What Makes a Better Nanobody Against ApaG

The target is the Co2+/Mg2+ efflux protein ApaG from Flavobacteriales.

Target sequence: MTTALNSGIIISVDSRYEEKFSNPIAKLYLFSYGIRIENKNEGAIQLISRYWKITDSNTHEREVKGEGVIGEKPIIKPGESYTYRSSCDFTTDMGKMSGYYVMKNLESGLNFNVEIPEFSLIVPYKLN

Starting nanobody, numbered sequentially along its chain: EVQLVESGGGLVQAGGSLRLSCVASGIIVSLRDMAWYRQPPGNERDWVATIVADDTTYADSVKGRFTVSRDNAKNTLYLQMNSLEPEDTATYYCWDENADIWGQGTLVTVSS

In silico complex, binder last:
Amino acid sequence: MTTALNSGIIISVDSRYEEKFSNPIAKLYLFSYGIRIENKNEGAIQLISRYWKITDSNTHEREVKGEGVIGEKPIIKPGESYTYRSSCDFTTDMGKMSGYYVMKNLESGLNFNVEIPEFSLIVPYKLN
Amino acid sequence: EVQLVESGGGLVQAGGSLRLSCVASGIIVSLRDMAWYRQPPGNERDWVATIVADDTTYADSVKGRFTVSRDNAKNTLYLQMNSLEPEDTATYYCWDENADIWGQGTLVTVSS
């Protein structure tokens, strides 16, 4: 689990190798990750968009940009949290992800970026 | 090249059922975050359901009536729609979140 605080937002990430959806012989590796977003600000915030930089172990990089997360633009009230799960497929058995969300403070109307802490995606048999 | 092709729409009476299909090429459906959206006539697209690995989530308006599933052998995503209501009338789209790719849609009309 990886956790960071940025702009009054706590982001926690946990990742999991999805063995039954993966096929190492075919170089197909699926990981899922859970994100918890806790709003420590005094005003409500809305998640507007996401940006991901995805790097596999052969140094290939790719980007994912999109509105919302899993089809939603959640509003997170002060002191509350929002949790979702998503996945990422790789052609190698390890990699990493980092990025940011664009958030809107609904009290001020201003947008701001919230960094997503870098986290590794490693198949369990590679861990000591 | 990634393509998503929806089918199974049509005219159905209120209380009826339909199953929509989304056949994918260029991706492996079981490895992707897939979703169904719908666009009612004259309105914006609304999220309907998402499937991530084994996890499914649904909009409140369709919970208990709609079920999303996959057939890995056919590389196909399904939306089973039961207890249809006139408010479910829309063009239904499947979506690959990872690639931000949409199908062309299939029209569902629910008559009273």

Every structure and outcome here is a computed prediction, not a laboratory measurement.

1. In the binder's CDR1, S30 rests against the target's F21. Is S30E worth making? Probably not; binding is predicted to fall. The variant has no reliable bound pose, perhaps because a negative charge is poorly suited to the surface of an aromatic ring.

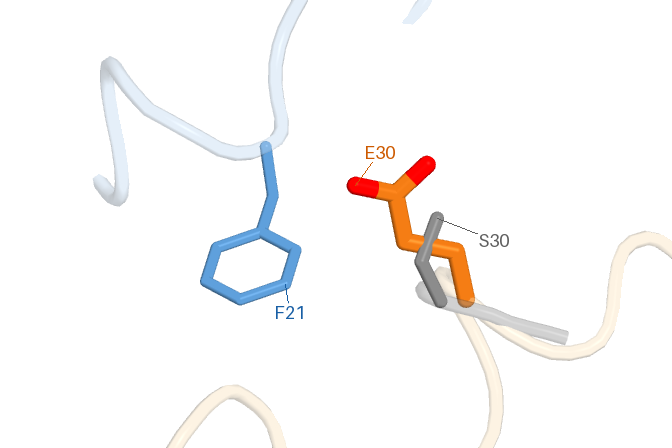
S30E beside target F21, with the old side chain gray, the new one orange and target residues blue. These views use one predicted model apiece and draw its polar contacts as dashes; the description keeps to bonds found in a majority of the models.

2. A53, in the binder's CDR2, also touches target F21. Does A53V disrupt association? No, association is predicted to improve. Valine keeps F21 and reaches target E18, and the added nonpolar surface seems to outweigh the loss of a salt bridge between binder D54 and target K20. This variant becomes the parent sequence.

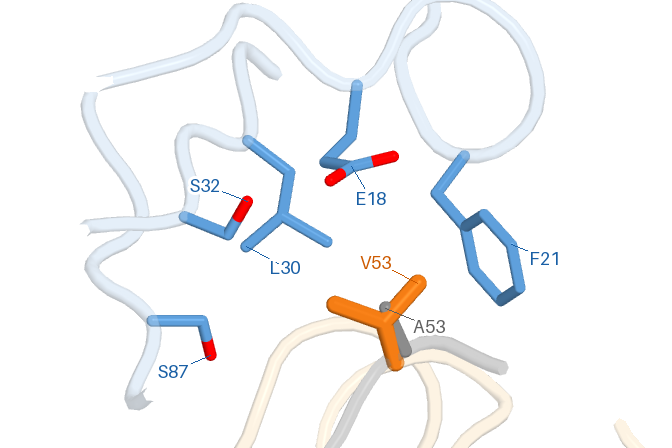
A53V with target E18, F21 and L30.

3. Binder I28 lies against target L28, binder L31 against target L28, L30 and D89, and binder D54 against target F21. If we introduce I28D/L31N/D54Y, should we expect improvement? No, expect a steep decline, with no dependable pose. Putting polar groups against the target's leucines is a plausible cause, though no change is tested separately.

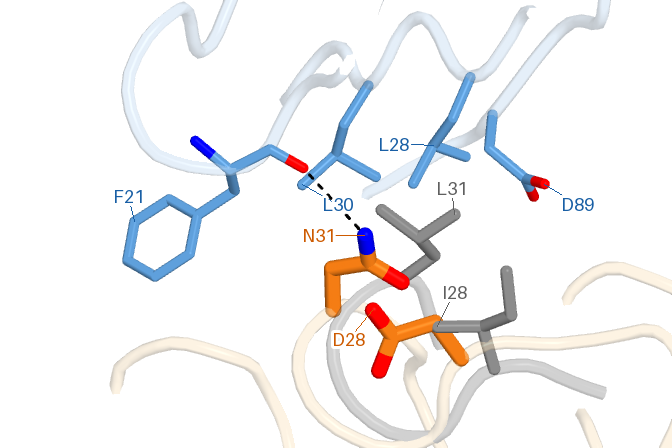
L31N and I28D with target F21, L28, L30 and D89.

4. Consider binder L31 alone, with its contacts to target L28, L30 and D89. Is the L31I variant predicted to bind more tightly than the parent sequence? No, predicted binding is weaker. Isoleucine keeps L30 and D89 but trades L28 for F21. Since the two side chains are equally large and nonpolar, shape probably matters here.

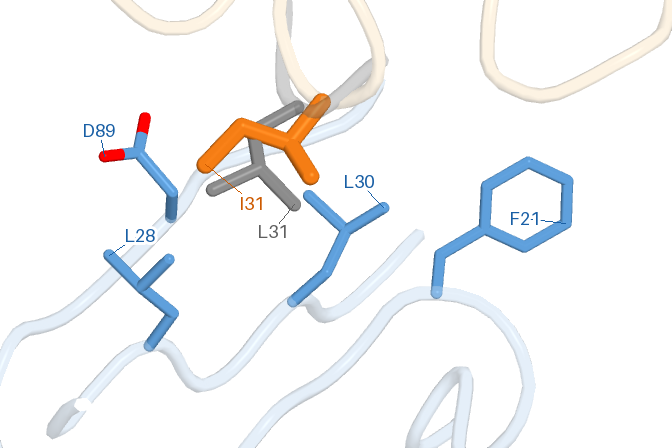
L31I with target F21, L28, L30 and D89.

5. Binder V53 sits against target E18 and F21. True or false: V53K changes binding very little. False; predicted binding deteriorates sharply, and no convincing pose remains. Lysine might seem a natural partner for E18, but this spot apparently favors nonpolar contact over a long, charged side chain.

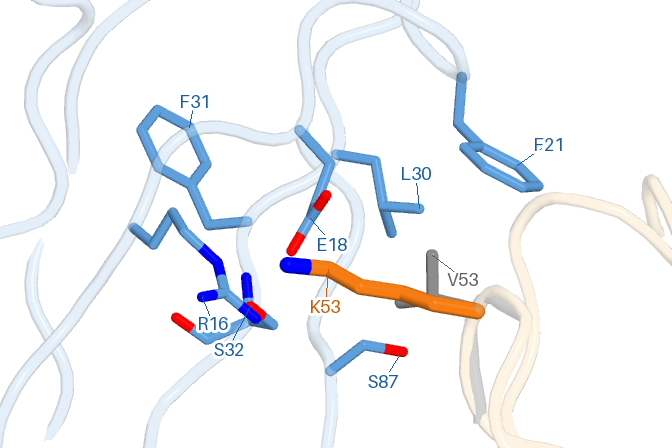
V53K laid onto the parent's pose, with target R16, E18, F21 and L30.

6. In the binder's CDR1, S30 now only grazes target F21 and L30, R32 forms a salt bridge with target D89, and D33 hydrogen-bonds to target S86 and S87. Does S30N/R32S/D33I leave binding unchanged? No, predicted binding drops a long way, and the pose becomes uncertain. Serine cannot replace the salt bridge, nor isoleucine the side-chain hydrogen bonds, so either loss could contribute.

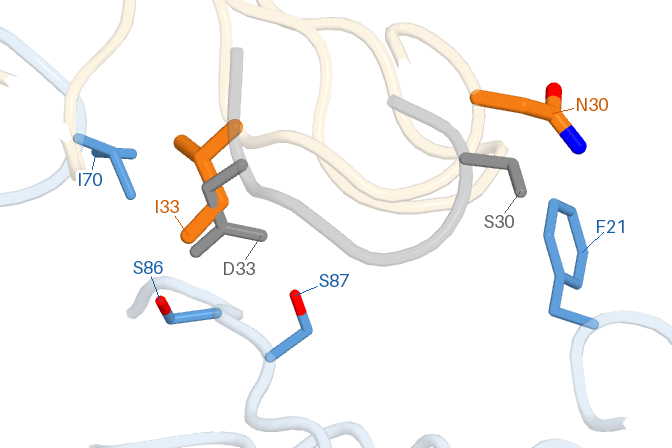
D33I and S30N with target F21, S86 and S87.

7. Binder S30 skims target F21 and L30, binder R32 pairs with target D89, and binder V53 touches target E18 and F21. Is S30G/R32H/V53L worth making? Probably not; a loss of binding is predicted. Leucine adds target L30 and the bridge from binder D54 to target K20 returns, but histidine only brushes target S87 and D89, and glycine hardly meets F21. The lost R32 bridge or a looser CDR1 might be responsible.

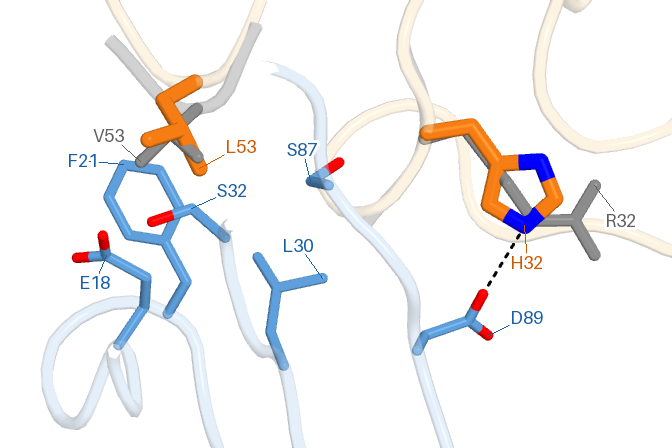
V53L and R32H with target E18, F21, L30, S87 and D89.

8. Binder D33 bonds to target S86 and S87, binder V52 leans on S86, and binder N98 bonds to the backbone of S87. Does D33K/V52L/N98Y disrupt association? Yes, severe disruption is predicted, leaving no trustworthy pose. All three replacements are larger and converge on the same target strand, so they may crowd it while undoing its hydrogen bonds.

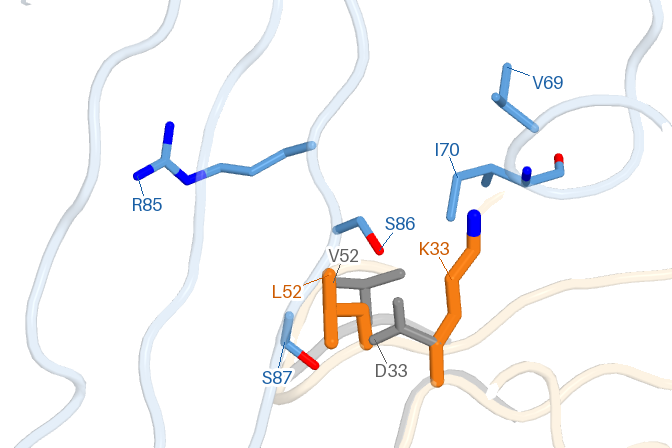
D33K and V52L laid onto the parent's pose, with target I70, S86 and S87.

9. Binder I28 touches target L28, while binder D33 and V52 hold the target's S86–S87 stretch. If we introduce I28L/D33L/V52H, should the binder improve? No, expect a large decline and no settled pose. Leucine cannot accept hydrogen bonds as aspartate does, and histidine may be too bulky beside S86, but their effects cannot be separated.

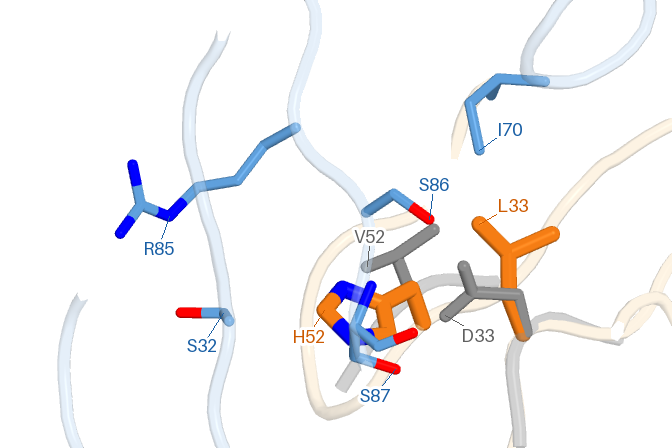
D33L and V52H laid onto the parent's pose, with target I70, S86 and S87.

10. T57, in the binder's CDR2, makes glancing contact with target I70. Is the T57N variant expected to bind more tightly? No, predicted binding is essentially unchanged, and the parent sequence stays. Asparagine touches I70 just as lightly, so exchanging these small polar residues seems to gain and cost little.

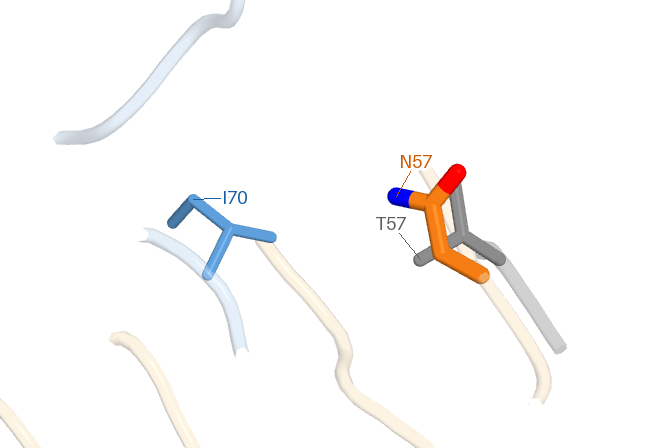
T57N beside target I70.

11. Binder S30 and D54 lie by target F21, and binder L31 contacts target L28, L30 and D89. True or false: S30D/L31F/D54Y changes binding very little. False; predicted binding is much worse, and the model finds no firm pose. Aspartate may repeat the trouble with glutamate at position 30, or the new rings may not fit.

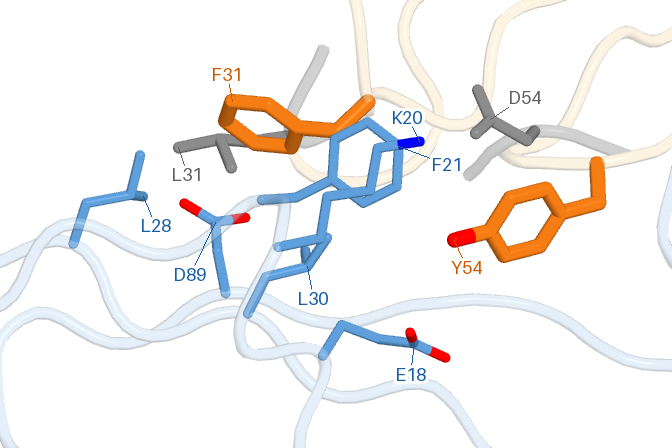
L31F and D54Y with target F21, L28, L30 and D89.

12. Binder T57 grazes target I70. In CDR3, E97 forms a salt bridge with target R50 and hydrogen-bonds to the backbones of R50 and I70, while D100 brushes target K65. Does T57L/E97D/D100Q leave binding unchanged? No, predicted binding rises greatly. Leucine settles against I70, aspartate keeps only the salt bridge, and glutamine lightly touches target R50, V64, K65 and G66. Binder R32 also lies more snugly against target D89. Nonpolar contact with I70 is an appealing explanation, but the credit belongs to the set, which becomes the parent sequence.

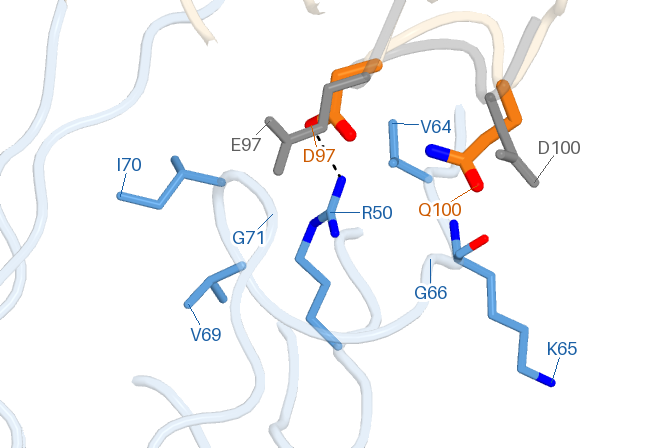
E97D and D100Q with target R50, K65 and I70.

13. Binder D97 now pairs with target R50. Is D97N worth making? Probably not; binding is predicted to weaken. Asparagine hydrogen-bonds to R50, including through the backbone, but cannot form a salt bridge. With size almost constant, the missing negative charge is the likely reason.

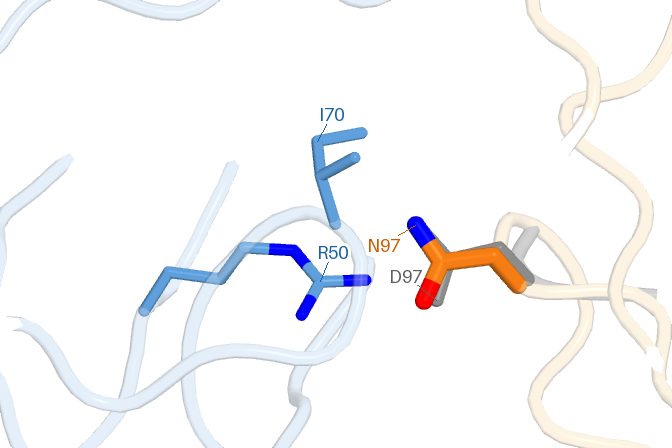
D97N with target R50 and I70.

14. Binder R32 bridges to target D89, binder V53 touches target E18 and F21, and A99 in CDR3 has no lasting target contact. Does R32H/V53L/A99L disrupt association? No, stronger association is predicted, and this becomes the parent sequence. L53 adds target L30, H32 only skims target S87 and D89, and L99 still makes no steady contact. Binder W47 gains contact with target E72 and binder T50 bonds to the backbone of target I70, while binder D33 sits less closely against S87. R32H/V53L also appeared in variant 7, with a different third change and parent; the contacts do not explain the reversal.

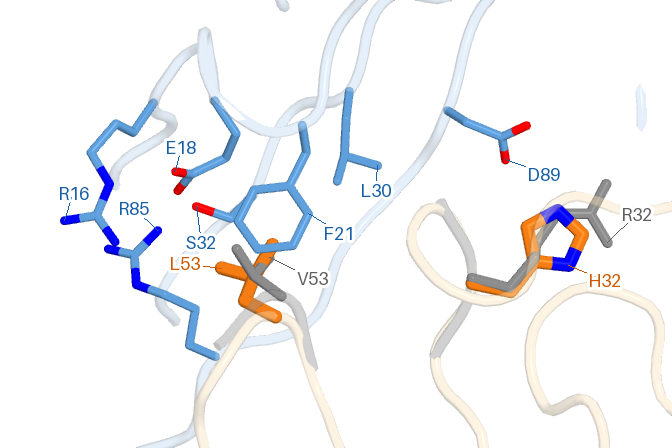
V53L and R32H with target E18, F21, L30 and D89.

15. T50, in the binder's CDR2, rests on target I70 and hydrogen-bonds to its backbone. If we introduce T50E, should we expect improvement? No, expect a decline. Glutamate still touches I70 but loses the bond, and binder W47 loses target E72. A new hydrogen bond from binder H32 to target D89 apparently cannot make up for losing the short hydroxyl side chain.

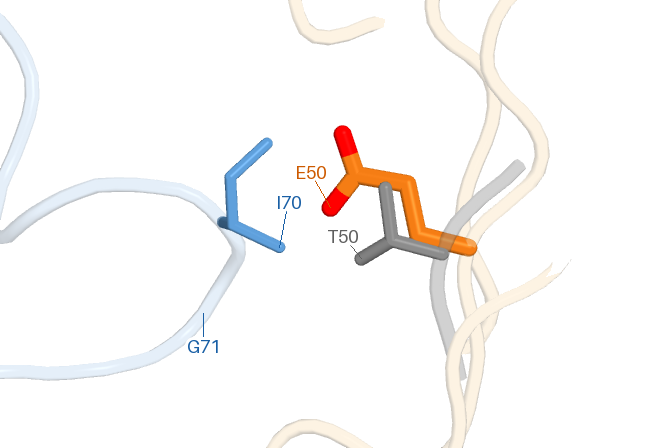
T50E with target I70 and G71.

16. Binder D33 bonds to target S86 and S87, binder V52 touches S86, and binder L57 touches target I70. Is D33N/V52W/L57M predicted to bind more tightly? No, it is predicted to bind far more weakly, without a credible pose. Tryptophan may overfill valine's space, though the lost charge at position 33 or the methionine could also matter.

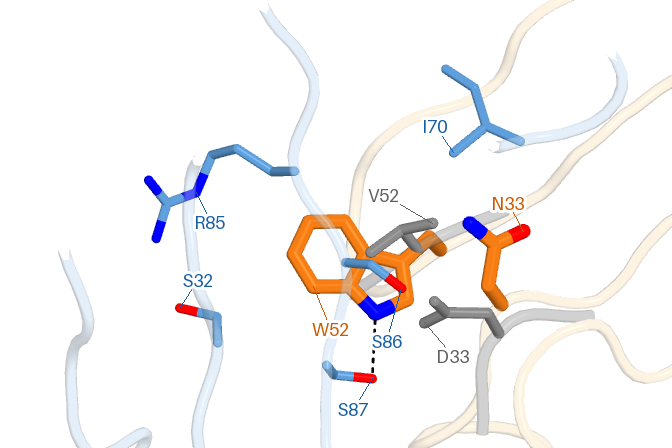
V52W and D33N with target I70, S86 and S87.

17. Binder S30 and D54 both make faint contact with target F21, S30 also with target L30, and binder L57 lies on target I70. True or false: S30K/D54H/L57I changes binding very little. True, by prediction, so the parent sequence stays. Lysine and histidine both press against F21, and isoleucine retains I70. These positions seem to allow some variety, unless opposing effects cancel.

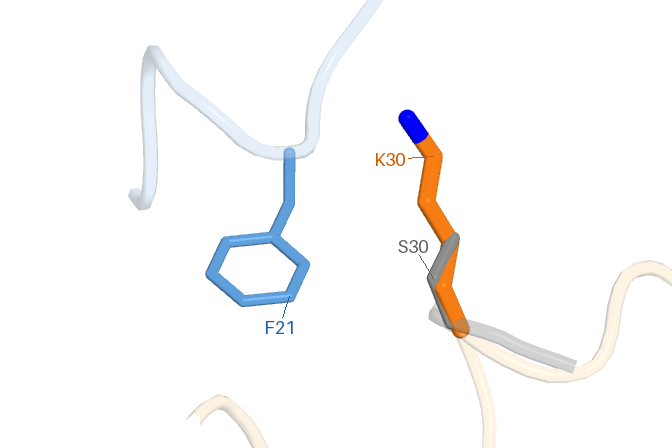
S30K beside target F21.

18. Binder D33 hydrogen-bonds to target S86 and S87, including the S87 backbone. Does D33G leave binding unchanged? No, predicted binding goes down. Glycine merely grazes S87. Binder L31 gains a backbone hydrogen bond to S87, binder H32 bonds to target D89, and binder L53 reaches target R85, but these seem not to replace the aspartate's bonds.

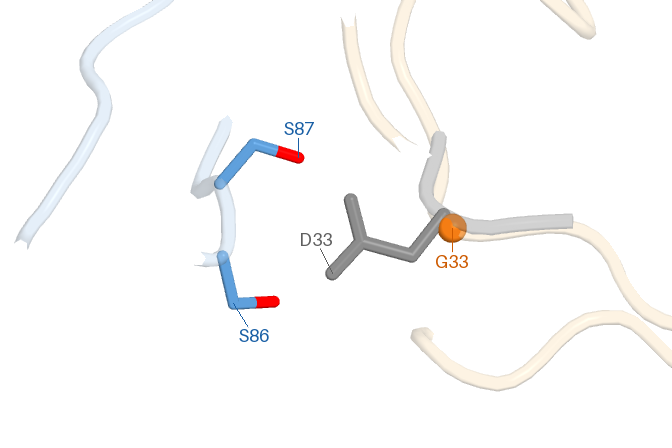
D33G with target S86 and S87.

The best design is variant 14, which differs from the start by R32H/A53L/T57L/E97D/A99L/D100Q. It is predicted to bind far better than the start, with a confidently modelled interface.

Final sequence: EVQLVESGGGLVQAGGSLRLSCVASGIIVSLHDMAWYRQPPGNERDWVATIVLDDTLYADSVKGRFTVSRDNAKNTLYLQMNSLEPEDTATYYCWDDNLQIWGQGTLVTVSS

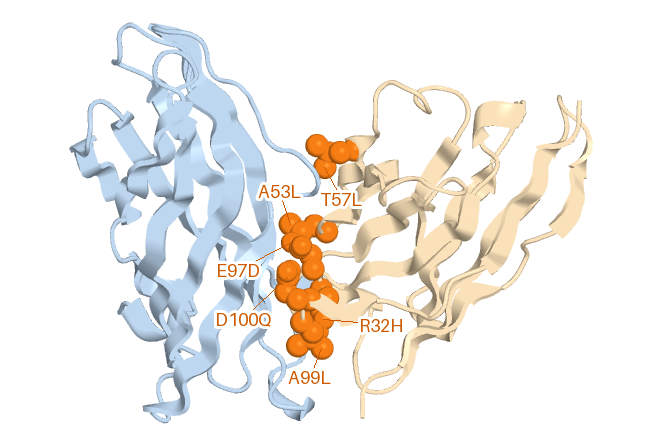
The final complex, with the target pale blue, the binder pale orange and side chains that differ from the start as orange spheres.

What does this target want from a binder? The predictions favor nonpolar side chains over its F21, L28 and L30 patch: isoleucine at binder position 28, leucine at 31, and valine or leucine at 53. Around target I70 to E72, the best design places the framework's W47 and a branched nonpolar residue at 57, though neither contribution is isolated.

Among polar contacts, the predictions favor binder D33 for hydrogen bonds to target S86 and S87, binder T50 for the backbone of target I70, and a negative charge at binder position 97 for target R50. The salt bridge from binder position 32 to target D89 appears dispensable, at least in the final context.

The predictions argue against binder changes S30E, L31I, V53K, T50E, D97N and D33G, each of which costs binding on its own. Enlarging binder V52 beside target S86 also looks risky, although it is only ever tried together with a change to D33.